# Side-chain requirements for a minibinder against a winged helix-turn-helix domain-containing protein

The binder covers a surface of loops and strands on its target, a winged helix-turn-helix domain-containing protein. A loop displays phenylalanine and tyrosine rings, and the adjacent strands add further aromatic and aliphatic side chains. The 68-residue minibinder meets this surface with its third and fourth helices.

Target sequence: MALTVPSVGVFSFLRPQHPRDHMNYHIVVGAHVRHKDHPDYGNGRIVHIHQNGKSLAVEFENRTGLAHDCAGHTKKNFGRWSKASSLELINPFKAGDTVQMAALDQRAYPGFYYDSDYAEKNGSVLSVDDSYAIVSVAGIPGSQFVPTADLTLVKVDPVEAVKKATPKVKTIVFQSGSQCGRLVKHLLAGNSITPLVARQLFGVERLAARILEIKKAGHKVTSTIKTDVNGKVYAEYALRKAGRIW

Starting binder: SDEDREALQIVRYFRSGQTEAGRAQIERLVEKSPSAIEVLLRVQEYAPDDRSLRKLANKYAQIYFLSR

Predicted structure:
């Protein structure tokens, strides 16, 4: 697959060995790379180009060294100033990945067509080749051909991913007047609940049973064991802080 | 290069109002050329002021990509 080096409105690198077959990849801010000499760094992304035009700030998924932050451009311990010749362009995406589309003003390739309805949306990768992907966004007909420099992998909580992968997964909505419906509304507002409060405010006598139903409906509920002034042990329930989903 | 020459010819068709000829050349490119994506990306680079043509070129790059 031959790739064109775009030059309009972005900083563009030609590879040191410019291919005669007209296949060129740009090293640009947003590009996904690996370090040729440090495979242990894992996948990386160019986040900044030094004013000298030669040094690239790359943020890697694995540690690169103590306090390595590329002058604050990368996360501490995960940065490495790199020459373009030390980097290999990669495509880290696969069909089924969830990605976020770049904002219109943050794109690496503003000269290429980019449907504004896709900007900043989460989408599903349908296909990948070279440094490109086809991305679909739920509720938007069709798909978008996108350079991977304009895509960010959306990571999901592995526990949430396993639950989502098993079923036709939706949070079941309780009737708003039901005990579970009122409890869920209370929990979604950021409140915790105890057996005493559940009885007094919602008329719920068997809170643990209602919490089980709420869990079965797809909500992530955590419990904290507490002891009252009389030495009785009870549970306090709250919704788990939501992980990213898409 | 041959890809640059072909991309510029497509752009010239659209600039001169010969949109049917330009579209026909794009369709032949997608059907028969192993360098179709390369040419279509260069069309977008050579016509940054023509949003309509950039959209069309991106659409056909997608068609080619999915057909392989």
């Amino acid at each position: 697959m031959a790739l064109t080096v775009p030059s309009v409105g972005v900083f563009s690198f030609l590879r040191p060995q410019h291919p005669r077959d007209h296949m060129n990849y740009h090293i640009v801010v947003g590009a996904h790379v690996r370090h040729k000499d440090h495979p242990d760094y894992g996948n990386g992304r160019i986040v900044h180009i030094h004013q000298n035009g030669k040094s690239l700030a790359v943020e890697f998924e694995n540690r690169t060294g103590l306090a390595h932050d590329c002058a604050g451009h990368t996360k501490k311990n995960f940065g490495r100033w790199s020459k373009a010749s030390s980097l290999e362009l990669i495509n880290p995406f696969k069909a089924g990945d969830t990605v976020q589309m770049a904002a219109l003003d943050q794109r690496a390739y503003p000269g290429f067509y980019y449907d504004s309805d896709y900007a900043e949306k989460n989408g599903s990768v349908l296909s990948v080749d070279d440094s490109y992907a086809i991305v679909s966004v739920a509720g938007i007909p069709g798909s978008q051909f996108v350079p991977t420099a304009d895509l960010t992998l959306v990571k999901v909580d592995p526990v949430e991913a396993v639950k989502k992968a098993t079923p036709k997964v939706k949070t079941i909505v309780f009737q708003s007047g039901s005990q579970c419906g009122r409890l869920v509304k209370h929990l979604l507002a950021g409140n915790s609940i105890t057996p005493l409060v559940a009885r007094q405010l919602f008329g719920v006598e068997r809170l643990a049973a209602r919490i089980l139903e709420i869990k079965k409906a797809g909500h992530k509920v955590t419990s904290t064991i507490k002891t009252d002034v009389n030495g009785k042990v009870y549970a306090e329930y709250a919704l788990r802080k939501a992980g990213r989903i898409w | 290069s041959d890809e640059d020459r072909e991309a510029l010819q497509i752009v010239r068709y659209f600039r001169s109002g010969q949109t049917e000829a330009g579209r026909a050349q794009i369709e032949r490119l997608v059907e028969k050329s192993p360098s179709a994506i390369e040419v279509l990306l260069r069309v977008q680079e050579y016509a940054p002021d023509d949003r309509s043509l950039r959209k069309l070129a991106n659409k056909y790059a997608q068609i080619y990509f999915l057909s392989r």

All structures and binding changes described here are computed, not measured in the laboratory. Each variant is built from and compared with the parent, the best design at that point. Residues numbered above 68 belong to the target, and all others to the binder unless stated.

## The aromatic loop and target Phe145

The predicted effect of p.Glu45Asp with p.Lys55Leu is weaker binding. In the parent, Glu45 on helix 3 only grazes target Ser7, Val8 and Phe112, while Lys55 on helix 4 lies against Tyr113. Branched leucine may fit that ring less well than lysine's flexible chain, but the variant has no reliable pose, and the two mutations cannot be separated.

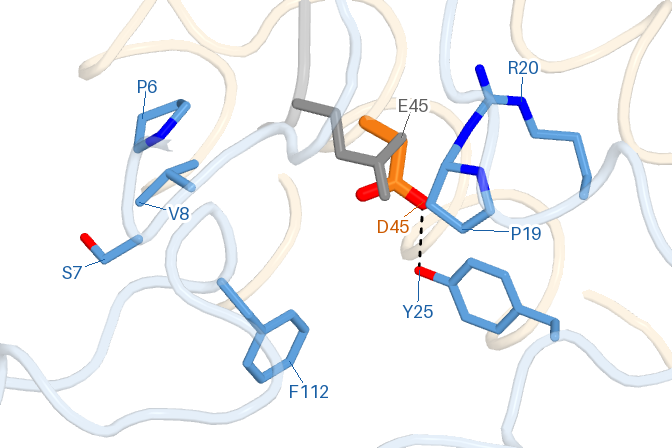
The p.Glu45Asp site near target Ser7, Val8 and Phe112, with the old side chain gray, the new one orange and target residues blue. Dashes in these pictures mark polar contacts in a single prediction; the discussion ignores those that don't recur across predictions.

The p.Ala61Lys variant registers a large drop in predicted affinity. Ala61 on helix 4 rests against Phe145, and the variant cannot be placed with confidence. A charged amine is probably costly to bury beside this nonpolar ring.

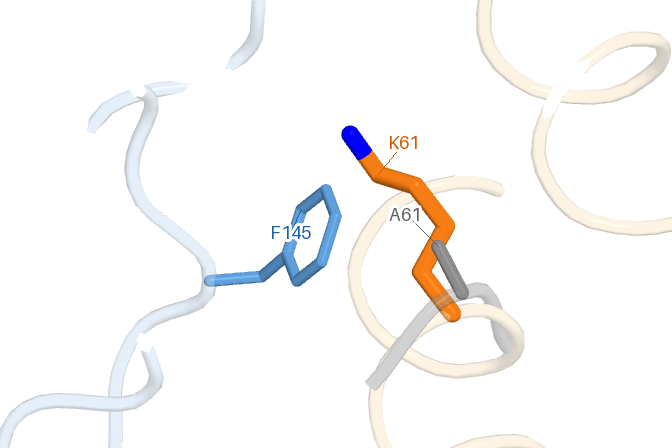
The p.Ala61Lys site beside target Phe145.

Carrying p.Leu41Val and p.Asn58Ile, the binder is predicted to be severely impaired. Leu41 on helix 3 contacts Phe112, Tyr132 and Phe145. Asn58 on helix 4 touches Tyr113 and Phe145 and hydrogen-bonds to Gln144 and the Phe145 backbone. No dependable pose emerges, but valine has less reach and isoleucine's side chain cannot hydrogen-bond, so either could contribute.

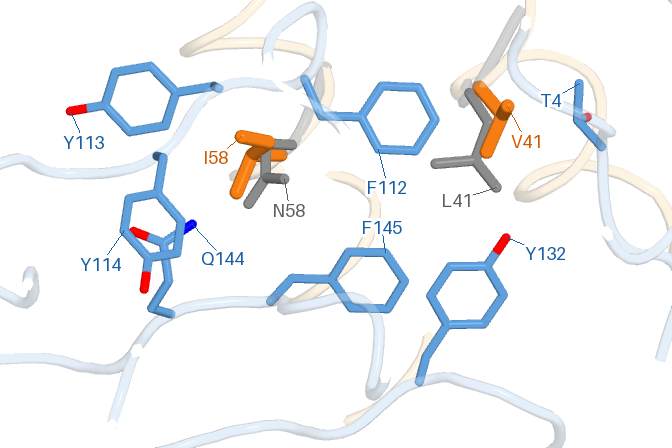
The p.Leu41Val and p.Asn58Ile sites among target Phe112, Tyr113, Tyr132, Gln144 and Phe145.

The modelled effect of p.Glu38Arg with p.Asn58Gln is negative, and the pose is uncertain. The first mutation reverses a charge on helix 3 that makes no persistent target contact. The second keeps the amide of Asn58 but extends it by one carbon, which may fit less well beside Gln144 and Phe145.

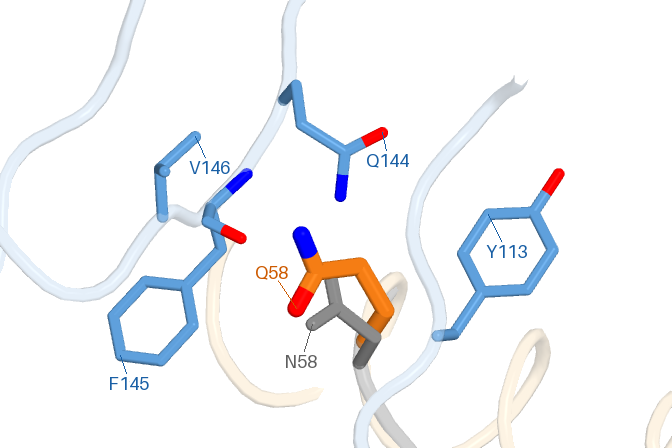
The p.Asn58Gln site near target Tyr113, Gln144 and Phe145.

The variant with p.Asp2Asn and p.Asn58Ile looks, in the model, like a much worse binder than the parent, and again lacks a reliable pose. Asp2 on helix 1 has no lasting contact with the target, so removal of the hydrogen-bonding amide at 58 is the likelier cause.

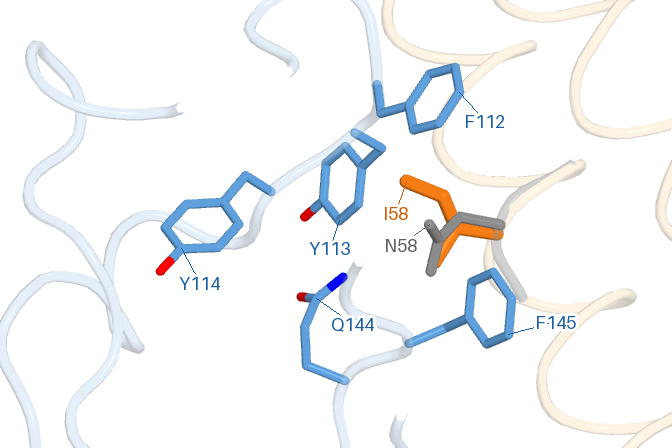
The p.Asn58Ile site near target Tyr113, Gln144 and Phe145.

## The strand surface and its margins

In the computational screen, p.Gln44Ile with p.Gln62Ser is predicted to weaken binding greatly. Gln44 on helix 3 touches Phe112 and hydrogen-bonds to the Tyr113 backbone. Gln62 on helix 4 lies against Ile134 and bonds to both the side chain and backbone of Ser143. Isoleucine lacks a polar group and serine may be too short, although no trustworthy pose is available to confirm this.

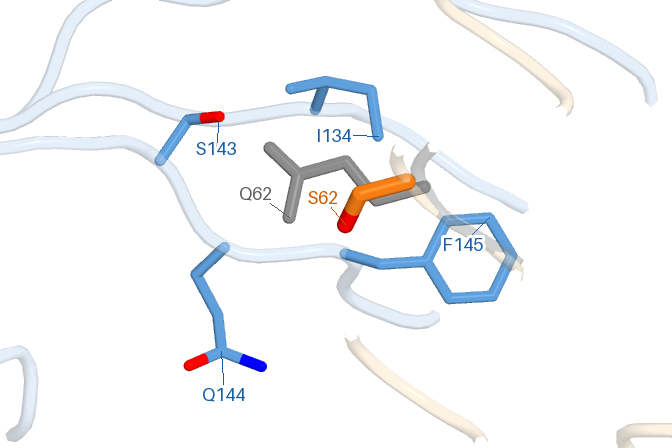
The p.Gln62Ser site near target Ile134 and Ser143.

The expected effect of p.Asn58Gln with p.Gln62Val is that binding weakens. The pair lengthens one hydrogen-bonding side chain and makes the other nonpolar, plausibly disturbing the bonds along target Ser143 to Phe145. The variant's placement remains unresolved.

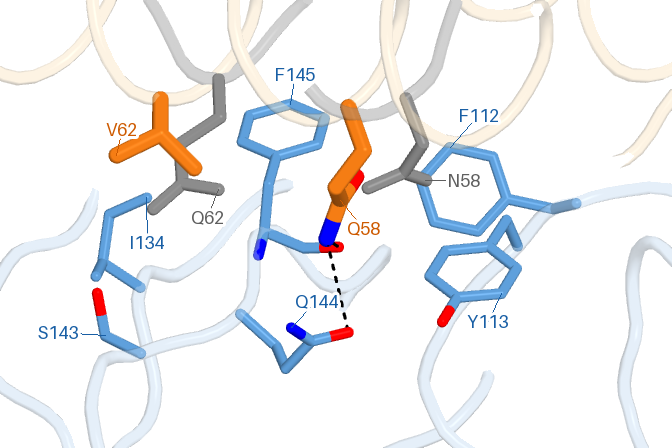
The p.Asn58Gln and p.Gln62Val sites beside target Ile134, Ser143, Gln144 and Phe145.

For p.Phe65Met, predicted affinity rises sharply. Phe65 on helix 4 covers Ser127, Val128, Asp129, Ile134 and Phe145, and methionine keeps all of these while adding Ala133. The binder shifts, and Arg54 gives up its hydrogen bond to the Phe112 backbone. A flexible thioether chain probably follows the strand surface better than a rigid ring. This variant becomes the parent.

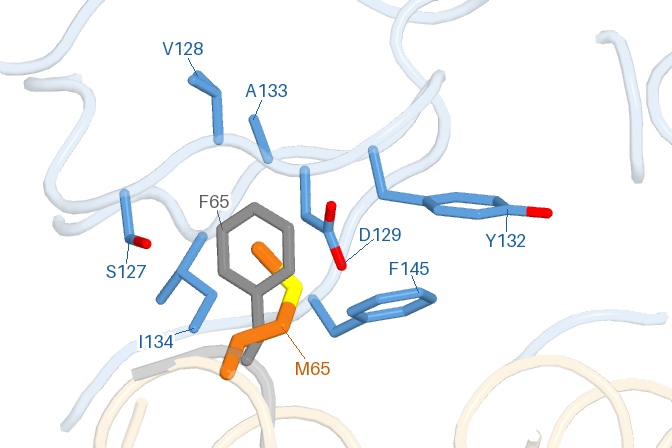
The p.Phe65Met site over target Ser127, Val128, Asp129, Ala133, Ile134 and Phe145.

Carrying p.Arg51Lys and p.Leu66Tyr, both on helix 4, the binder is predicted to be impaired relative to this new parent. The pose moves, yet residue 51 still meets Tyr113 and residue 66 still meets Ile134. The contacts do not explain the loss.

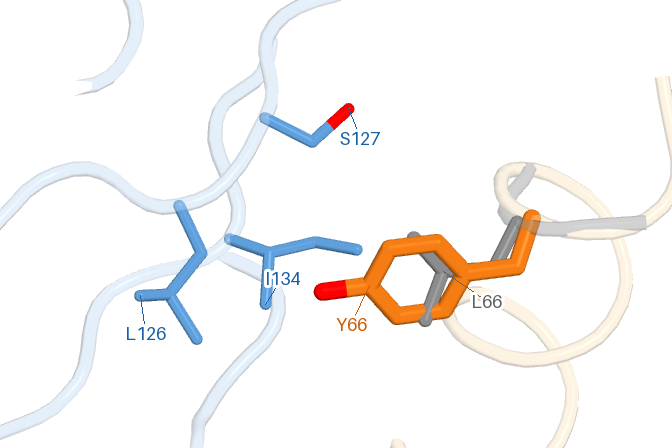
The p.Leu66Tyr site near target Ser127 and Ile134.

The computed effect of p.Ile37Thr with p.Leu66Phe is essentially neutral. Threonine on helix 3 retains isoleucine's contacts with Tyr132 and Phe145, and phenylalanine retains Ile134. In the shifted pose, Glu38 gains hydrogen bonds to target His26 and Tyr132, with no net benefit. The parent is kept.

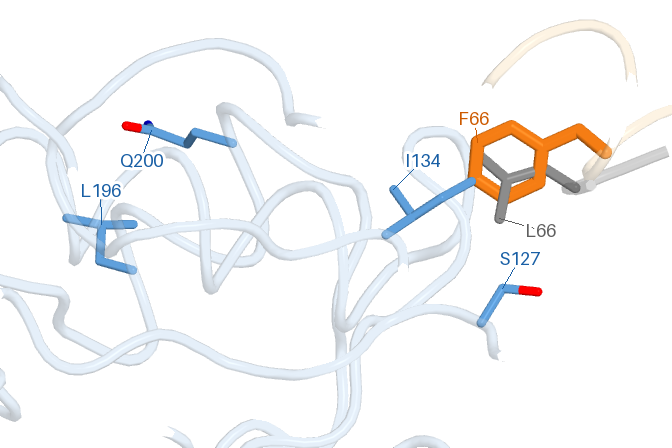
The p.Leu66Phe site near target Ser127 and Ile134.

## The surface around target Phe112 and Tyr113

The variant with p.Leu41Asp and p.Gln44Asp looks like a far worse binder by prediction, and yields no convincing pose. In the parent, Leu41 sits among target Tyr25, Phe112 and Tyr132, and Gln44 touches Phe112 and bonds to the Tyr113 backbone. Short, charged carboxylates would likely shed water among these rings with little compensation.

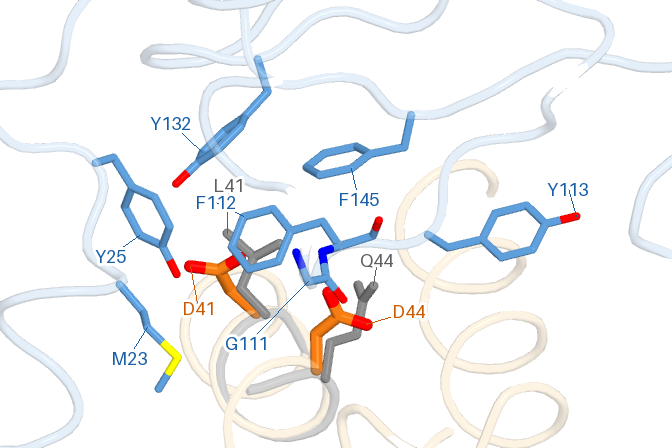
The p.Leu41Asp and p.Gln44Asp sites near target Tyr25, Phe112, Tyr113 and Tyr132.

In the screen, p.Leu41Ile with p.Ala61Met is predicted to strengthen binding greatly. Ile41 keeps Phe112 and Tyr132 but leaves target Tyr25. Where alanine meets only Phe145, Met61 also reaches Phe112, plausibly filling nonpolar space between the rings. As the binder resettles, Gln44 moves its packing from Phe112 to Tyr113, Arg54 comes against Tyr113, and Asn58 trades packing on that residue for a hydrogen bond to its backbone. Both mutations pass into the new parent.

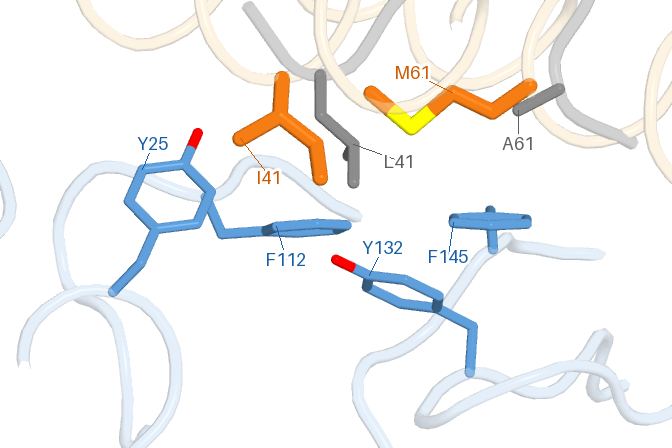
The p.Leu41Ile and p.Ala61Met sites among target Tyr25, Phe112, Tyr132 and Phe145.

The predicted effect of p.Asp2Glu with p.Asn58Gln is much weaker binding. Residue 2 has no stable target contact in either form. Gln58 preserves the backbone hydrogen bonds to Tyr113 and Phe145 and adds packing against Tyr113 and Gln144, but the pose shifts and Gln44 loses its packing against Tyr113. The longer side chain may satisfy its partners only by displacing the binder.

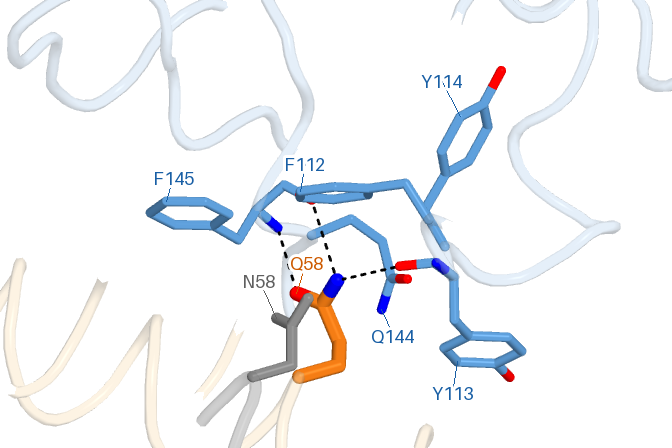
The p.Asn58Gln site between target Tyr113, Gln144 and Phe145.

With the reversion p.Met61Ala, predicted affinity falls steeply. Alanine keeps Phe145 but loses Phe112. In the altered pose, Asn58 loses its bond to the Tyr113 backbone, Gln44 and Met65 lose packing against Tyr113 and Ala133 respectively, and Glu38 approaches the like-charged Asp130. Because Ile41 remains, this variant isolates a large contribution from Met61, while leaving the value of Ile41 open.

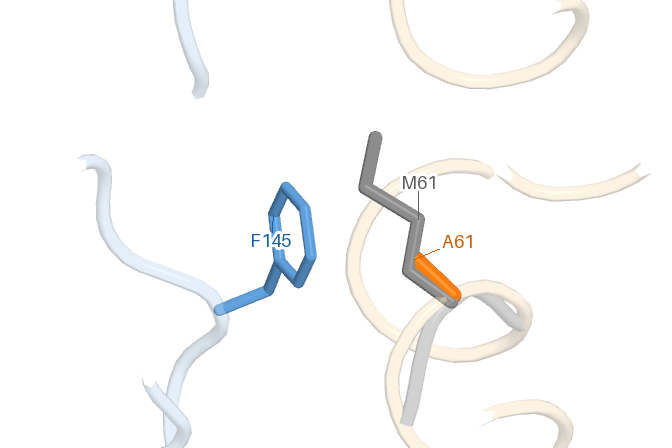
The p.Met61Ala site beside target Phe145.

Carrying p.Gln44Ile alone, the binder is predicted to be severely impaired. Glutamine packs against Tyr113 and hydrogen-bonds to its backbone, whereas isoleucine touches only Gly111. The binder moves, Arg54 loses its packing against Tyr113, and Asp4 nears the like-charged target Asp21. The amide thus appears to anchor helix 3 to the loop.

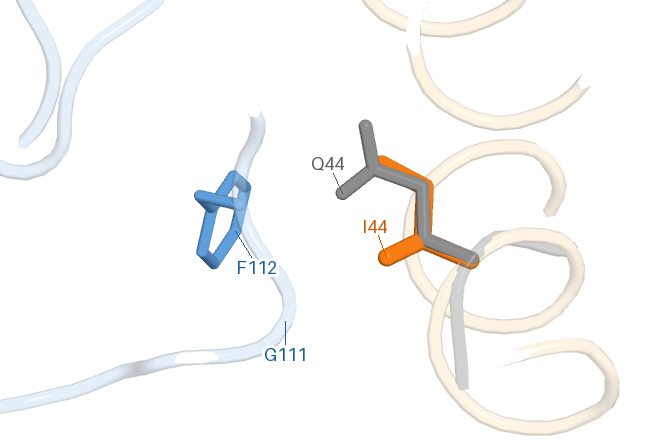
The p.Gln44Ile site near target Gly111 and Phe112.

## The interface as a whole

The best design carries p.Leu41Ile, p.Ala61Met and p.Phe65Met. It has a confidently modelled interface and is predicted to bind far better than the starting binder.

Final binder: SDEDREALQIVRYFRSGQTEAGRAQIERLVEKSPSAIEVLIRVQEYAPDDRSLRKLANKYMQIYMLSR

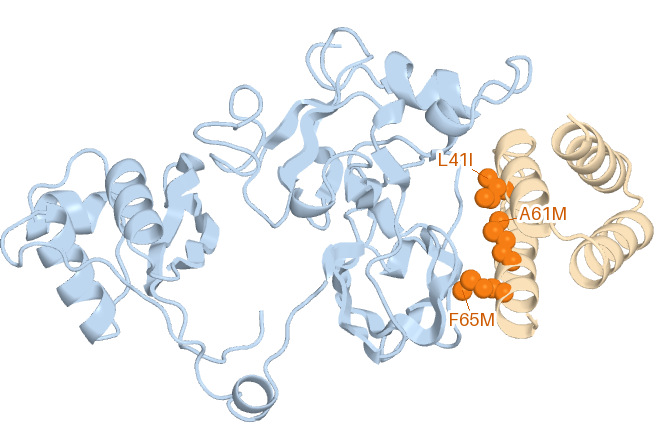
The final complex, with the target pale blue, the binder pale orange and the side chains that differ from the start as orange spheres.

The predictions favor flexible, nonpolar side chains on helix 4: Met61 spanning target Phe112 and Phe145, and Met65 lying across the strands around Ala133 and Ile134. On helix 3, Ile41 provides aliphatic packing against Phe112 and Tyr132. Around these, the predictions favor amides that reach the target backbone: Gln44 to Tyr113, Asn58 to Tyr113 and Phe145, and Gln62 to Ser143, although positions 58 and 62 are only ever changed alongside other mutations. Arg51, Arg54 and Lys55 lay their long chains against Tyr113, while positions 37 and 66 tolerate at least one paired replacement.

The predictions disfavor lysine or alanine at 61, isoleucine at 44, and aspartates at 41 and 44 together. Every variant that lengthens Asn58 or removes the amide at 58 or 62 is also predicted to bind more weakly, even one that gains contacts.